# Reading a minibinder's interface with a transcriptional repressor

The target, a transcriptional repressor from the Patescibacteria group (possibly one domain of it): MILDKKKVEQNRKSTRLTAQKKTILASIRRFWPIHPTPQMVFRSVKKKIPNISLGTVYRNVNSLRVSGYIEEITIPDEPSRLDSRVDDHFHFRCEHCGEIADVENPKLIRLAKQTLKEKGYLAMRSNLMYSGLCQKCRKNKASVAIECCAHGKMKTELPRLKKNCQLCNFEEECSYHTIK

The starting design, a helical minibinder of 70 residues: NRLLRQMVRNFRRQLRYYQRLARSGRLSAAQRARYRREVRLEIGDIASVGNSRPFRRLRRAYARVARALQ

In silico complex, binder last:
Amino acid sequence: MILDKKKVEQNRKSTRLTAQKKTILASIRRFWPIHPTPQMVFRSVKKKIPNISLGTVYRNVNSLRVSGYIEEITIPDEPSRLDSRVDDHFHFRCEHCGEIADVENPKLIRLAKQTLKEKGYLAMRSNLMYSGLCQKCRKNKASVAIECCAHGKMKTELPRLKKNCQLCNFEEECSYHTIK
Amino acid sequence: NRLLRQMVRNFRRQLRYYQRLARSGRLSAAQRARYRREVRLEIGDIASVGNSRPFRRLRRAYARVARALQ
């Protein structure tokens, strides 16, 4: 019996991803450009696999991350988010709506890596994230009045920003500060 | 085990987020109703994992947040 080397290789790769893992991975990818939590993935996958447990989802998510199919976005004091993209890019988190956006700037990525290399570091992974207000939340007429302190102190009250916030110090009047 | 610890950590982080929302005092009635529903879904998810002490504590804490969002 003669085995096709490419067919055997593809079968081994397909066997490494169980049906549950494939379903979970597909769910994470379908969320794009939204970055879901494991709980959001669980609720989505449960529609397709009604008897799946949250523990099974966590186990498979961890396996997919270790195998390089997804990345984890760590947010201080919030649940981690899952990223179906594994290439270097940046994130922006809106403190009002909680959404995470991908930010594309190859020049910025190259500059950051070069800077670290000049300091003698090897940049292997990035988790660069800025937080603030997304364009939609800055302009939303129905938004709750938001206060923030831009002078180097983070407020623990969300989605609230200070009326005299320096977050928009380059724009004295923003949509959130004019809603009183 | 480590999976359970990971789940507890994520639920605790999410709890802190909902606690901050509940304390903000700036939520509309629609937002309060939305977040109350989300918190109740999380209680169900926690219950689906099991009834060990960390998850019992989480359910009670989430229930308190749901009441604060009424």
């Amino acid at each position: 019996m003669i085995l096709d080397k490419k067919k055997v290789e593809q079968n081994r790769k397909s066997t490494r991803l169980t049906a549950q893992k494939k379903t979970i991975l597909a769910s994470i990818r379908r969320f794009w450009p939204i970055h879901p939590t494991p709980q959001m993935v669980f609720r989505s996958v449960k529609k397709k696999i009604p008897n799946i447990s949250l523990g099974t989802v966590y186990r498979n998510v961890n396996s997919l991350r270790v195998s390089g199919y997804i990345e984890e976005i760590t947010i201080p004091d919030e649940p981690s988010r899952l990223d179906s993209r594994v290439d270097d890019h940046f994130h922006f988190r809106c403190e009002h709506c909680g959404e995470i956006a991908d930010v594309e700037n190859p020049k910025l990525i190259r500059l950051a890596k070069q800077t670290l290399k000049e300091k003698g570091y090897l940049a292997m992974r990035s988790n660069l994230m800025y937080s603030g207000l997304c364009q939609k939340c800055r302009k939303n007429k129905a938004s709750v009045a938001i206060e923030c302190c831009a002078h180097g102190k983070m407020k623990t009250e969300l989605p609230r920003l200070k009326k005299n916030c320096q977050l928009c110090n380059f724009e004295e009047e923003c949509s959130y500060h004019t809603i009183k | 085990n480590r999976l359970l610890r990971q789940m507890v950590r994520n639920f605790r982080r999410q709890l802190r987020y909902y606690q901050r929302l509940a304390r903000s005092g700036r939520l509309s009635a629609a937002q309060r109703a939305r977040y109350r529903r989300e918190v109740r879904l999380e209680i169900g998810d926690i219950a689906s994992v099991g009834n060990s002490r960390p998850f019992r504590r989480l359910r009670r804490a989430y229930a308190r947040v749901a009441r604060a969002l009424q």

The binder's first helix lay across the target's helical residues Leu54, Gly55, Tyr58, Arg59 and Asn62, then ran past an acidic target loop containing Asp77, Glu78 and Pro79. Its second helix met target Phe42, Arg43 and Leu54.

All structures and binding changes here were computed, not measured, and reflect how a model judged each variant's interface. Each step applied its substitutions to the running best, initially the starting design.

## The first helix and its neighbours

Step 1. With Arg20→His in the first helix and Ser28→Tyr in the following loop, predicted affinity fell. Binder Arg20 had formed a salt bridge with target Glu78, which a shorter, mostly neutral histidine would struggle to replace. Ser28 had no stable partner. The variant could not be placed reliably, so this explanation remained an inference.

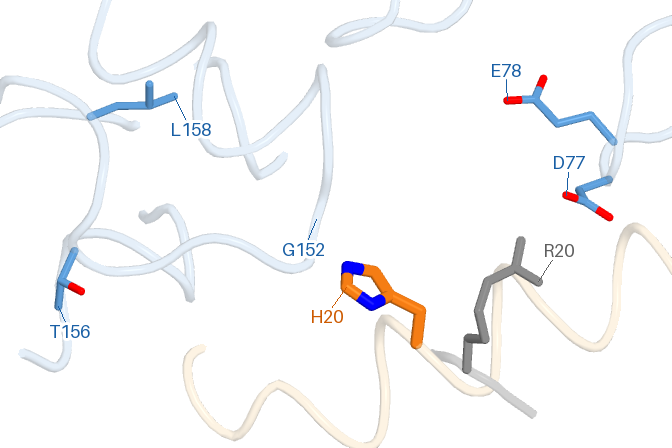
Arg20→His near target Asp77 and Glu78, with the old side chain gray, the new one orange and target residues blue. Throughout, dashed lines are the polar contacts of just the one model drawn; the text goes by what most predictions agree on, which may be fewer bonds.

Step 2. There was reason to expect that Leu3→Tyr in the first helix and Leu41→Ile in the second made binding weaker. Binder Leu3 had rested against target Tyr58 and Arg59, and Leu41 against target Arg43. A bulkier ring or a different branch point might have disturbed those fits, but the variant's position was uncertain.

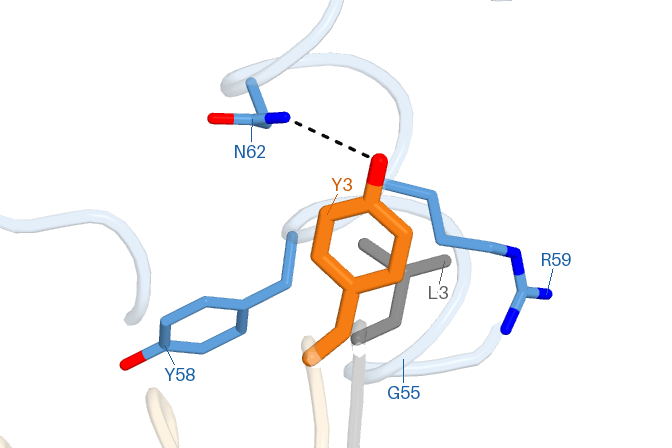
Leu3→Tyr beside target Gly55, Tyr58, Arg59 and Asn62.

Step 3. Modelling placed Gln6→His and Arg16→Tyr in the first helix, with Ser48→Thr in the second, below the running best. Binder Gln6 had hydrogen-bonded to target Asn62, Arg16 had paired with target Asp77, and Ser48 had only grazed the target. Two polar links were thus at risk, though no dependable structure showed their fate.

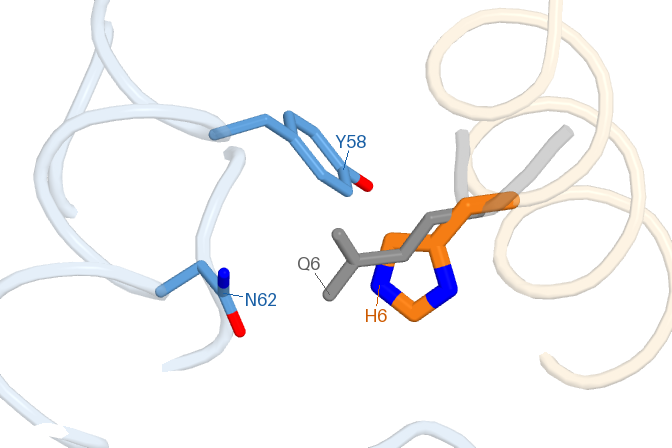
Gln6→His beside target Tyr58 and Asn62.

Step 4. Arg13→Gly and Leu21→Lys, both in the first helix, yielded a much tighter predicted binder and became the running best. Binder Arg13 had lain against target Asp77, Glu78 and Pro79, which glycine hardly touched, while Lys21 just reached target His96. The binder shifted: its Tyr17 left target Glu78, and its Arg9 and Asn10 gained hydrogen bonds to the target backbone at Ile75, Glu78 and Ser80. Removing a long side chain plausibly let the helix settle against this loop, although neither substitution was tested alone.

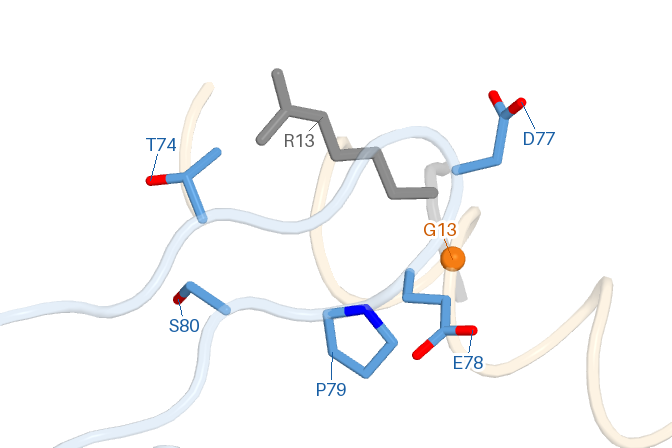
Arg13→Gly against target Asp77, Glu78, Pro79 and Ser80.

Step 5. With Leu3→Ala and Phe11→Asn in the first helix and Glu42→Gln in the second, predicted affinity dropped. Binder Ala3 kept leucine's partners, and Gln42 gained a hydrogen bond to target Gln39. However, Phe11 had covered target Gln39 and Leu54, whereas asparagine only brushed Gln39. Lost nonpolar contact may have outweighed the new polar links.

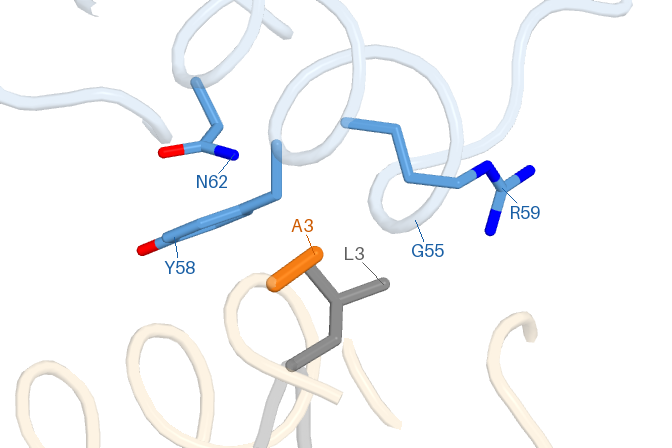
Leu3→Ala beside target Gly55, Tyr58, Arg59 and Asn62.

## The target loops around Pro79 and His96

Step 6. Asn10→Gln and Tyr17→Trp, in the first helix, were expected to make binding stronger, and both were carried forward. Binder Gln10 kept asparagine's hydrogen bond to the target's Ser80 backbone and lay against target Tyr58 and Pro79. Where tyrosine had only skimmed target Cys97, the broader tryptophan ring contacted Glu78, Cys97 and Gly98, perhaps usefully bridging the two loops. Binder Arg20 gained a salt bridge to target Glu78 and Lys21 bonded to the target's His96 backbone, while Arg9 lost its backbone bonds.

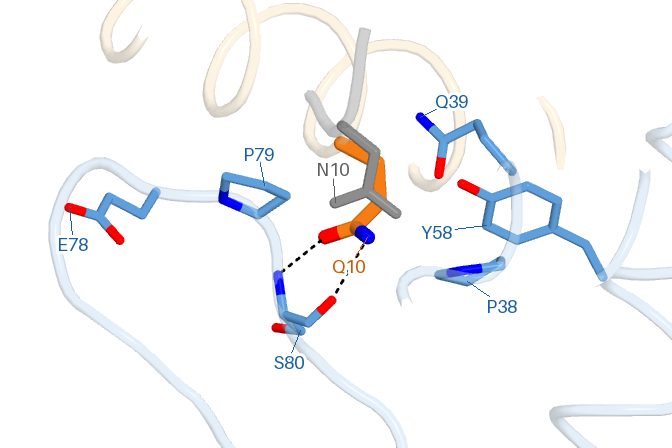
Asn10→Gln among target Tyr58, Pro79 and Ser80.

Step 7. The prediction put Gln14→Glu in the first helix and Tyr35→Leu in the second far below the running best. Binder Glu14 stayed against target Pro79 and gained a hydrogen bond to Gln39, but leucine lost Tyr35's faint contact with target His96. Binder Trp17 also left target Glu78, and Leu41 left Arg43. A negative charge near the acidic loop may have been costly.

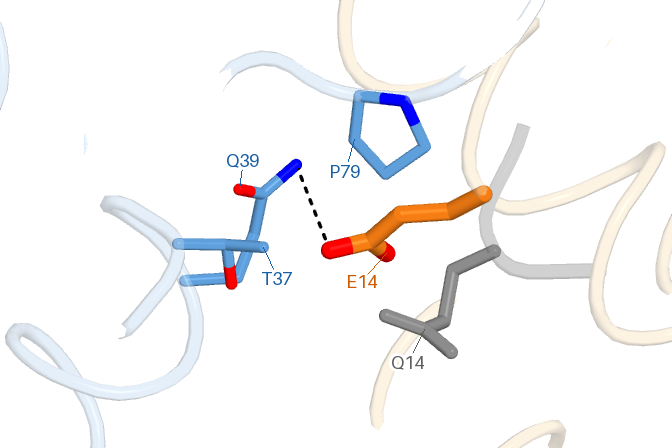
Gln14→Glu near target Thr37, Gln39 and Pro79.

Step 8. Gly25→Asn in the loop and Gln31→Met in the second helix yielded a binder predicted to be about equivalent to the running best, and were not kept. Binder position 25 stayed clear of the target, and methionine lost only Gln31's marginal contact with target His96. Little interface seemed to be at stake.

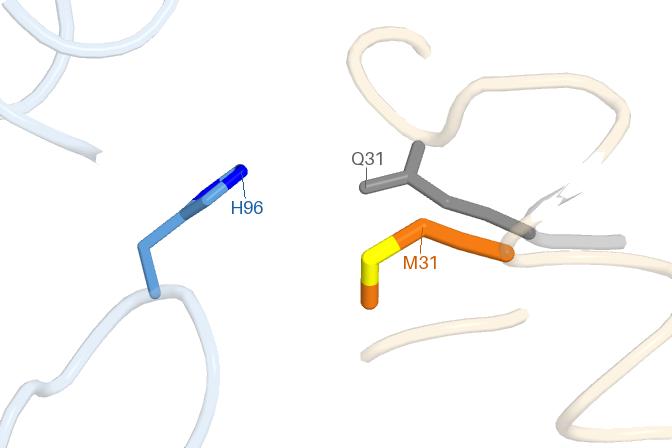
Gln31→Met near target His96.

Step 9. With Phe11→Val, Gly13→Arg and Arg20→His in the first helix, predicted affinity fell sharply. Valine lost target Leu54 and scarcely reached Gln39. The restored Arg13 lay against target Glu78 and Pro79, and histidine gave up Arg20's salt bridge to Glu78. Reduced nonpolar contact, renewed crowding and the lost charge pair could each have contributed.

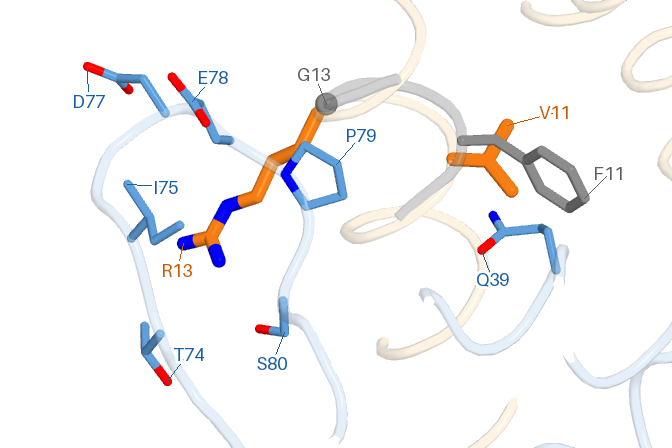
Gly13→Arg and Phe11→Val near target Gln39, Glu78 and Pro79.

Step 10. There was reason to expect much weaker binding from Gln10→Glu and Arg16→Lys in the first helix with Ser48→Met in the second. Binder Gln10 had hydrogen-bonded to the target's Ser80 backbone, and glutamate lacks its amide donor. Lysine might also have altered Arg16's pairing with target Asp77, while methionine added bulk near target Phe42 and Leu54. No reliable placement emerged to test these ideas.

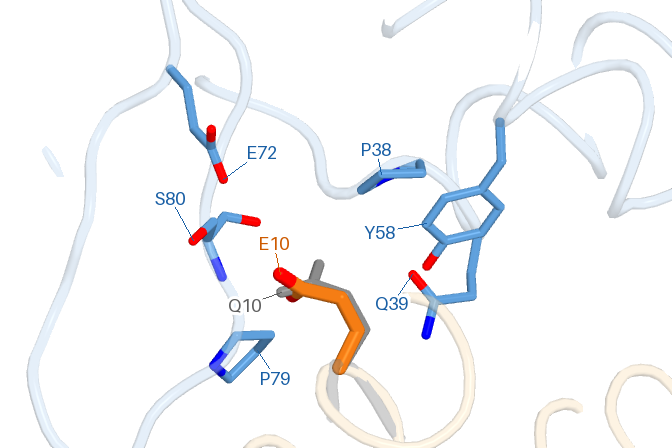
Gln10→Glu, laid onto the earlier design's pose, near target Tyr58, Pro79 and Ser80.

## The patch around Leu54 and Tyr58

Step 11. Modelling ranked Phe11→Ile and Lys21→Pro, both in the first helix, far below the running best. Isoleucine made only glancing contact with target Gln39 and Leu54, where the ring had fitted closely. Proline lost Lys21's hydrogen bond to the target's His96 backbone and, lacking a backbone NH, may also have distorted the helix.

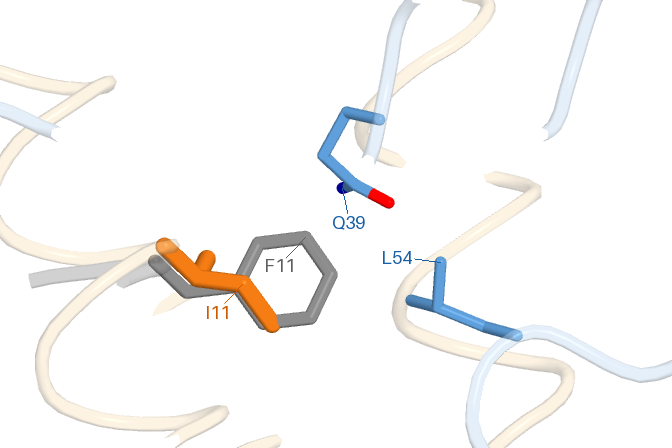
Phe11→Ile beside target Gln39 and Leu54.

Step 12. Gln6→Asn and Met7→Phe, in the first helix, yielded a much looser predicted binder. Binder Met7 had nestled against target Leu54, Gly55 and Tyr58, where a rigid ring might not fit. Asparagine, one carbon shorter than Gln6, might have missed target Asn62. The variant's binding position was too uncertain to tell.

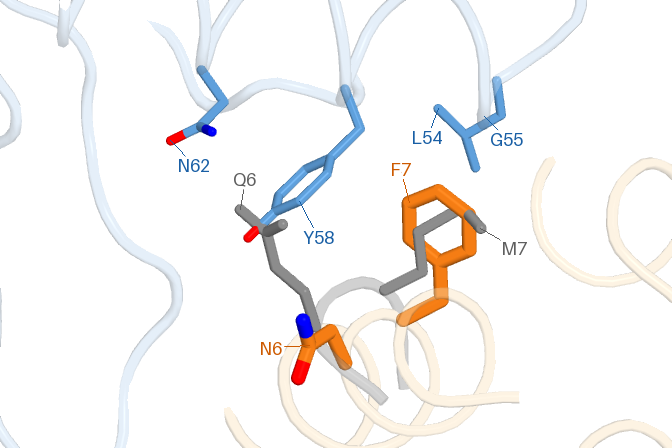
Met7→Phe and Gln6→Asn beside target Leu54, Gly55, Tyr58 and Asn62.

## The binder's connecting loop and flanking helices

Step 13. With Arg20→Ile in the first helix and Ser24→Arg in the loop, predicted affinity declined. Unlike serine, binder Arg24 reached target Ile146 and Lys155 and formed a salt bridge with Glu147. Isoleucine, however, lost Arg20's bridge to target Glu78. The new charge pair apparently did not compensate for the old one.

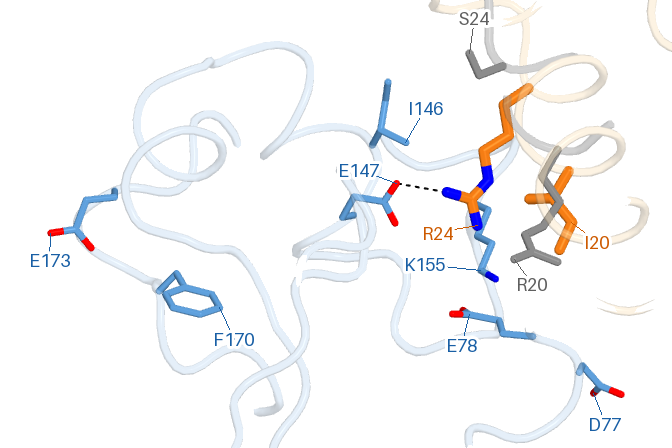
Ser24→Arg and Arg20→Ile near target Glu78, Ile146, Glu147 and Lys155.

Step 14. Arg26→Val in the loop and Asp45→Asn in the second helix were expected to weaken binding. Valine kept Arg26's contact with target Ile146 and added His96. Neutral Asn45 stayed against target Phe42 but lost aspartate's salt bridge to Arg43, and binder Leu41 lost that arginine too. The missing charge seemed the likelier cause.

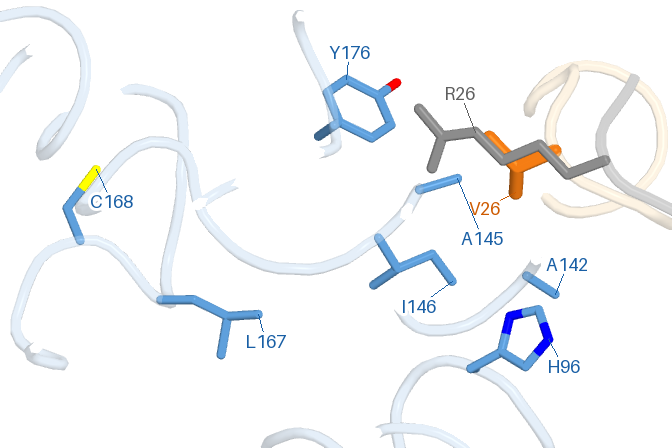
Arg26→Val near target His96 and Ile146.

Step 15. The prediction placed Gln6→Met and Arg20→Gln in the first helix, with Tyr35→Asp in the second, far below the running best. Methionine lost Gln6's hydrogen bond to target Asn62 and its contact with Tyr58. Neither Gln20 nor Asp35 held a target partner, and binder Lys21 lost its bond to target His96. These losses probably added up.

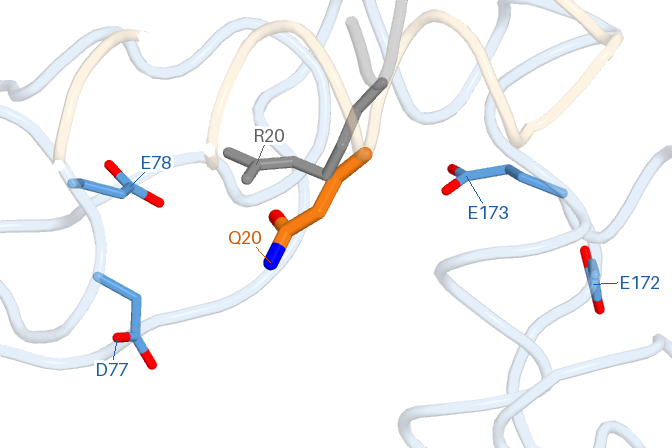
Arg20→Gln near target Asp77 and Glu78.

Step 16. Arg26→Asn in the loop, Gln31→Leu in the second helix and Tyr62→Phe in the third yielded a tighter predicted binder, the new running best. Binder Asn26 kept the contact with target Ile146, and position 62 stayed off the interface. Leu31 settled against target Cys97, whereas glutamine had only brushed His96. Binder Tyr35 gained a hydrogen bond to the target's Cys97 backbone, although Arg16 lost its salt bridge to Asp77. A closer fit around Cys97 was a plausible explanation, but no substitution was isolated.

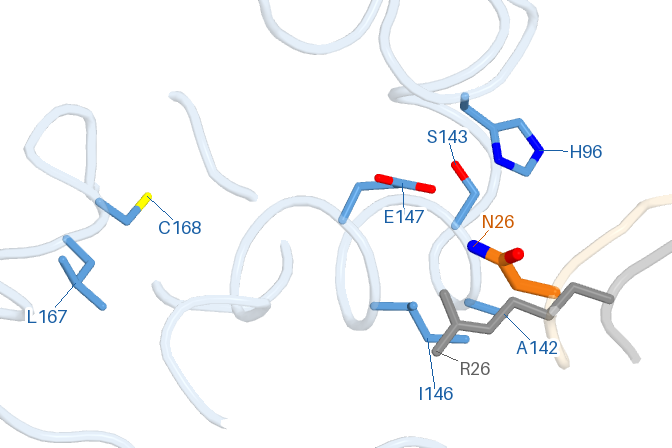
Arg26→Asn near target His96, Ile146 and Glu147.

## The face around Gln39 and its surroundings

Step 17. With Phe11→Leu in the first helix and Leu41→Tyr in the second, predicted affinity fell. Binder Tyr41 kept the contact with target Arg43, but Leu11 lost target Leu54 and only grazed Gln39. Like asparagine, valine and isoleucine, leucine seemed too small to cover both.

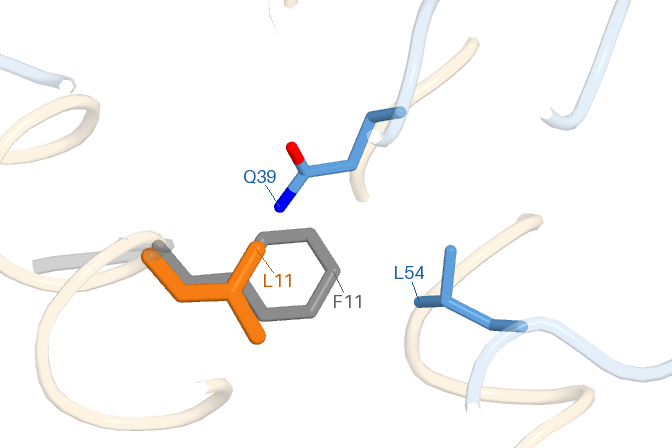
Phe11→Leu beside target Gln39 and Leu54.

Step 18. There was reason to expect far weaker binding from Met7→Phe and Trp17→Phe in the first helix with Val49→Thr in the second. Binder Trp17 had spanned target Glu78, His96, Cys97 and Gly98, which a smaller ring might not manage. Met7 and Val49 had both touched target Leu54, so that patch faced added bulk and polarity. The model found no trustworthy arrangement, leaving the cause open.

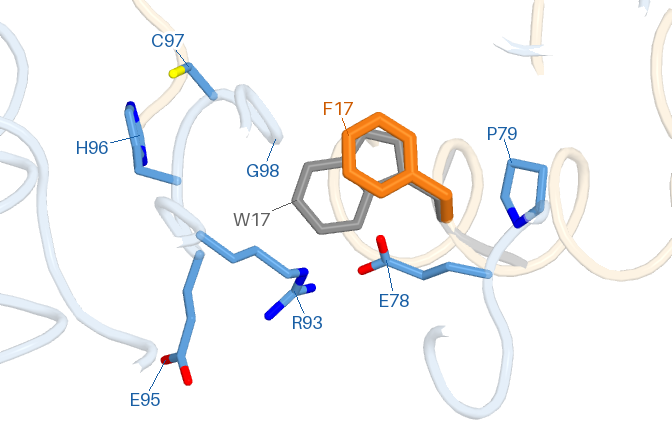
Trp17→Phe near target Glu78, His96, Cys97 and Gly98.

## The whole interface

The best design came from step 16 and carried Asn10→Gln, Arg13→Gly, Tyr17→Trp, Leu21→Lys, Arg26→Asn, Gln31→Leu and Tyr62→Phe. It was predicted to bind far better than the start, with a confidently modelled interface.

Its sequence: NRLLRQMVRQFRGQLRWYQRKARSGNLSAALRARYRREVRLEIGDIASVGNSRPFRRLRRAFARVARALQ

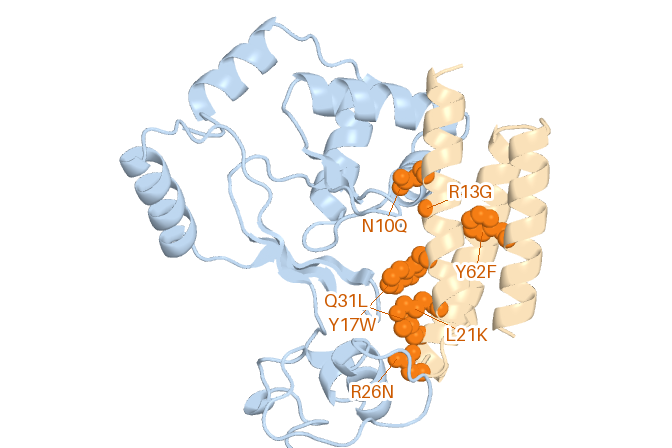
The final complex, with the target pale blue, the binder pale orange and side chains that differ from the start as orange spheres.

Because substitutions always came in groups, the preferences for individual positions remained inferences. Against the target's Leu54 and Tyr58 patch, the predictions favored nonpolar binder residues Leu3, Met7, Phe11 and Val49, with Gln6 bonding to target Asn62. Along the acidic loop, they favored neutral Gln10 and Gln14, a tiny Gly13, and Arg20 paired with target Glu78. Around target His96 and Cys97, they favored a broad Trp17 ring, nonpolar Leu31, and hydrogen bonds from Lys21 and Tyr35 to the target backbone. Target Arg43 was best met by the binder's negatively charged Asp45.

The predictions went against variants with a smaller side chain at binder position 11, phenylalanine at 7, glutamate at 10 or 14, proline at 21, or a loss of charge at 20 or 45.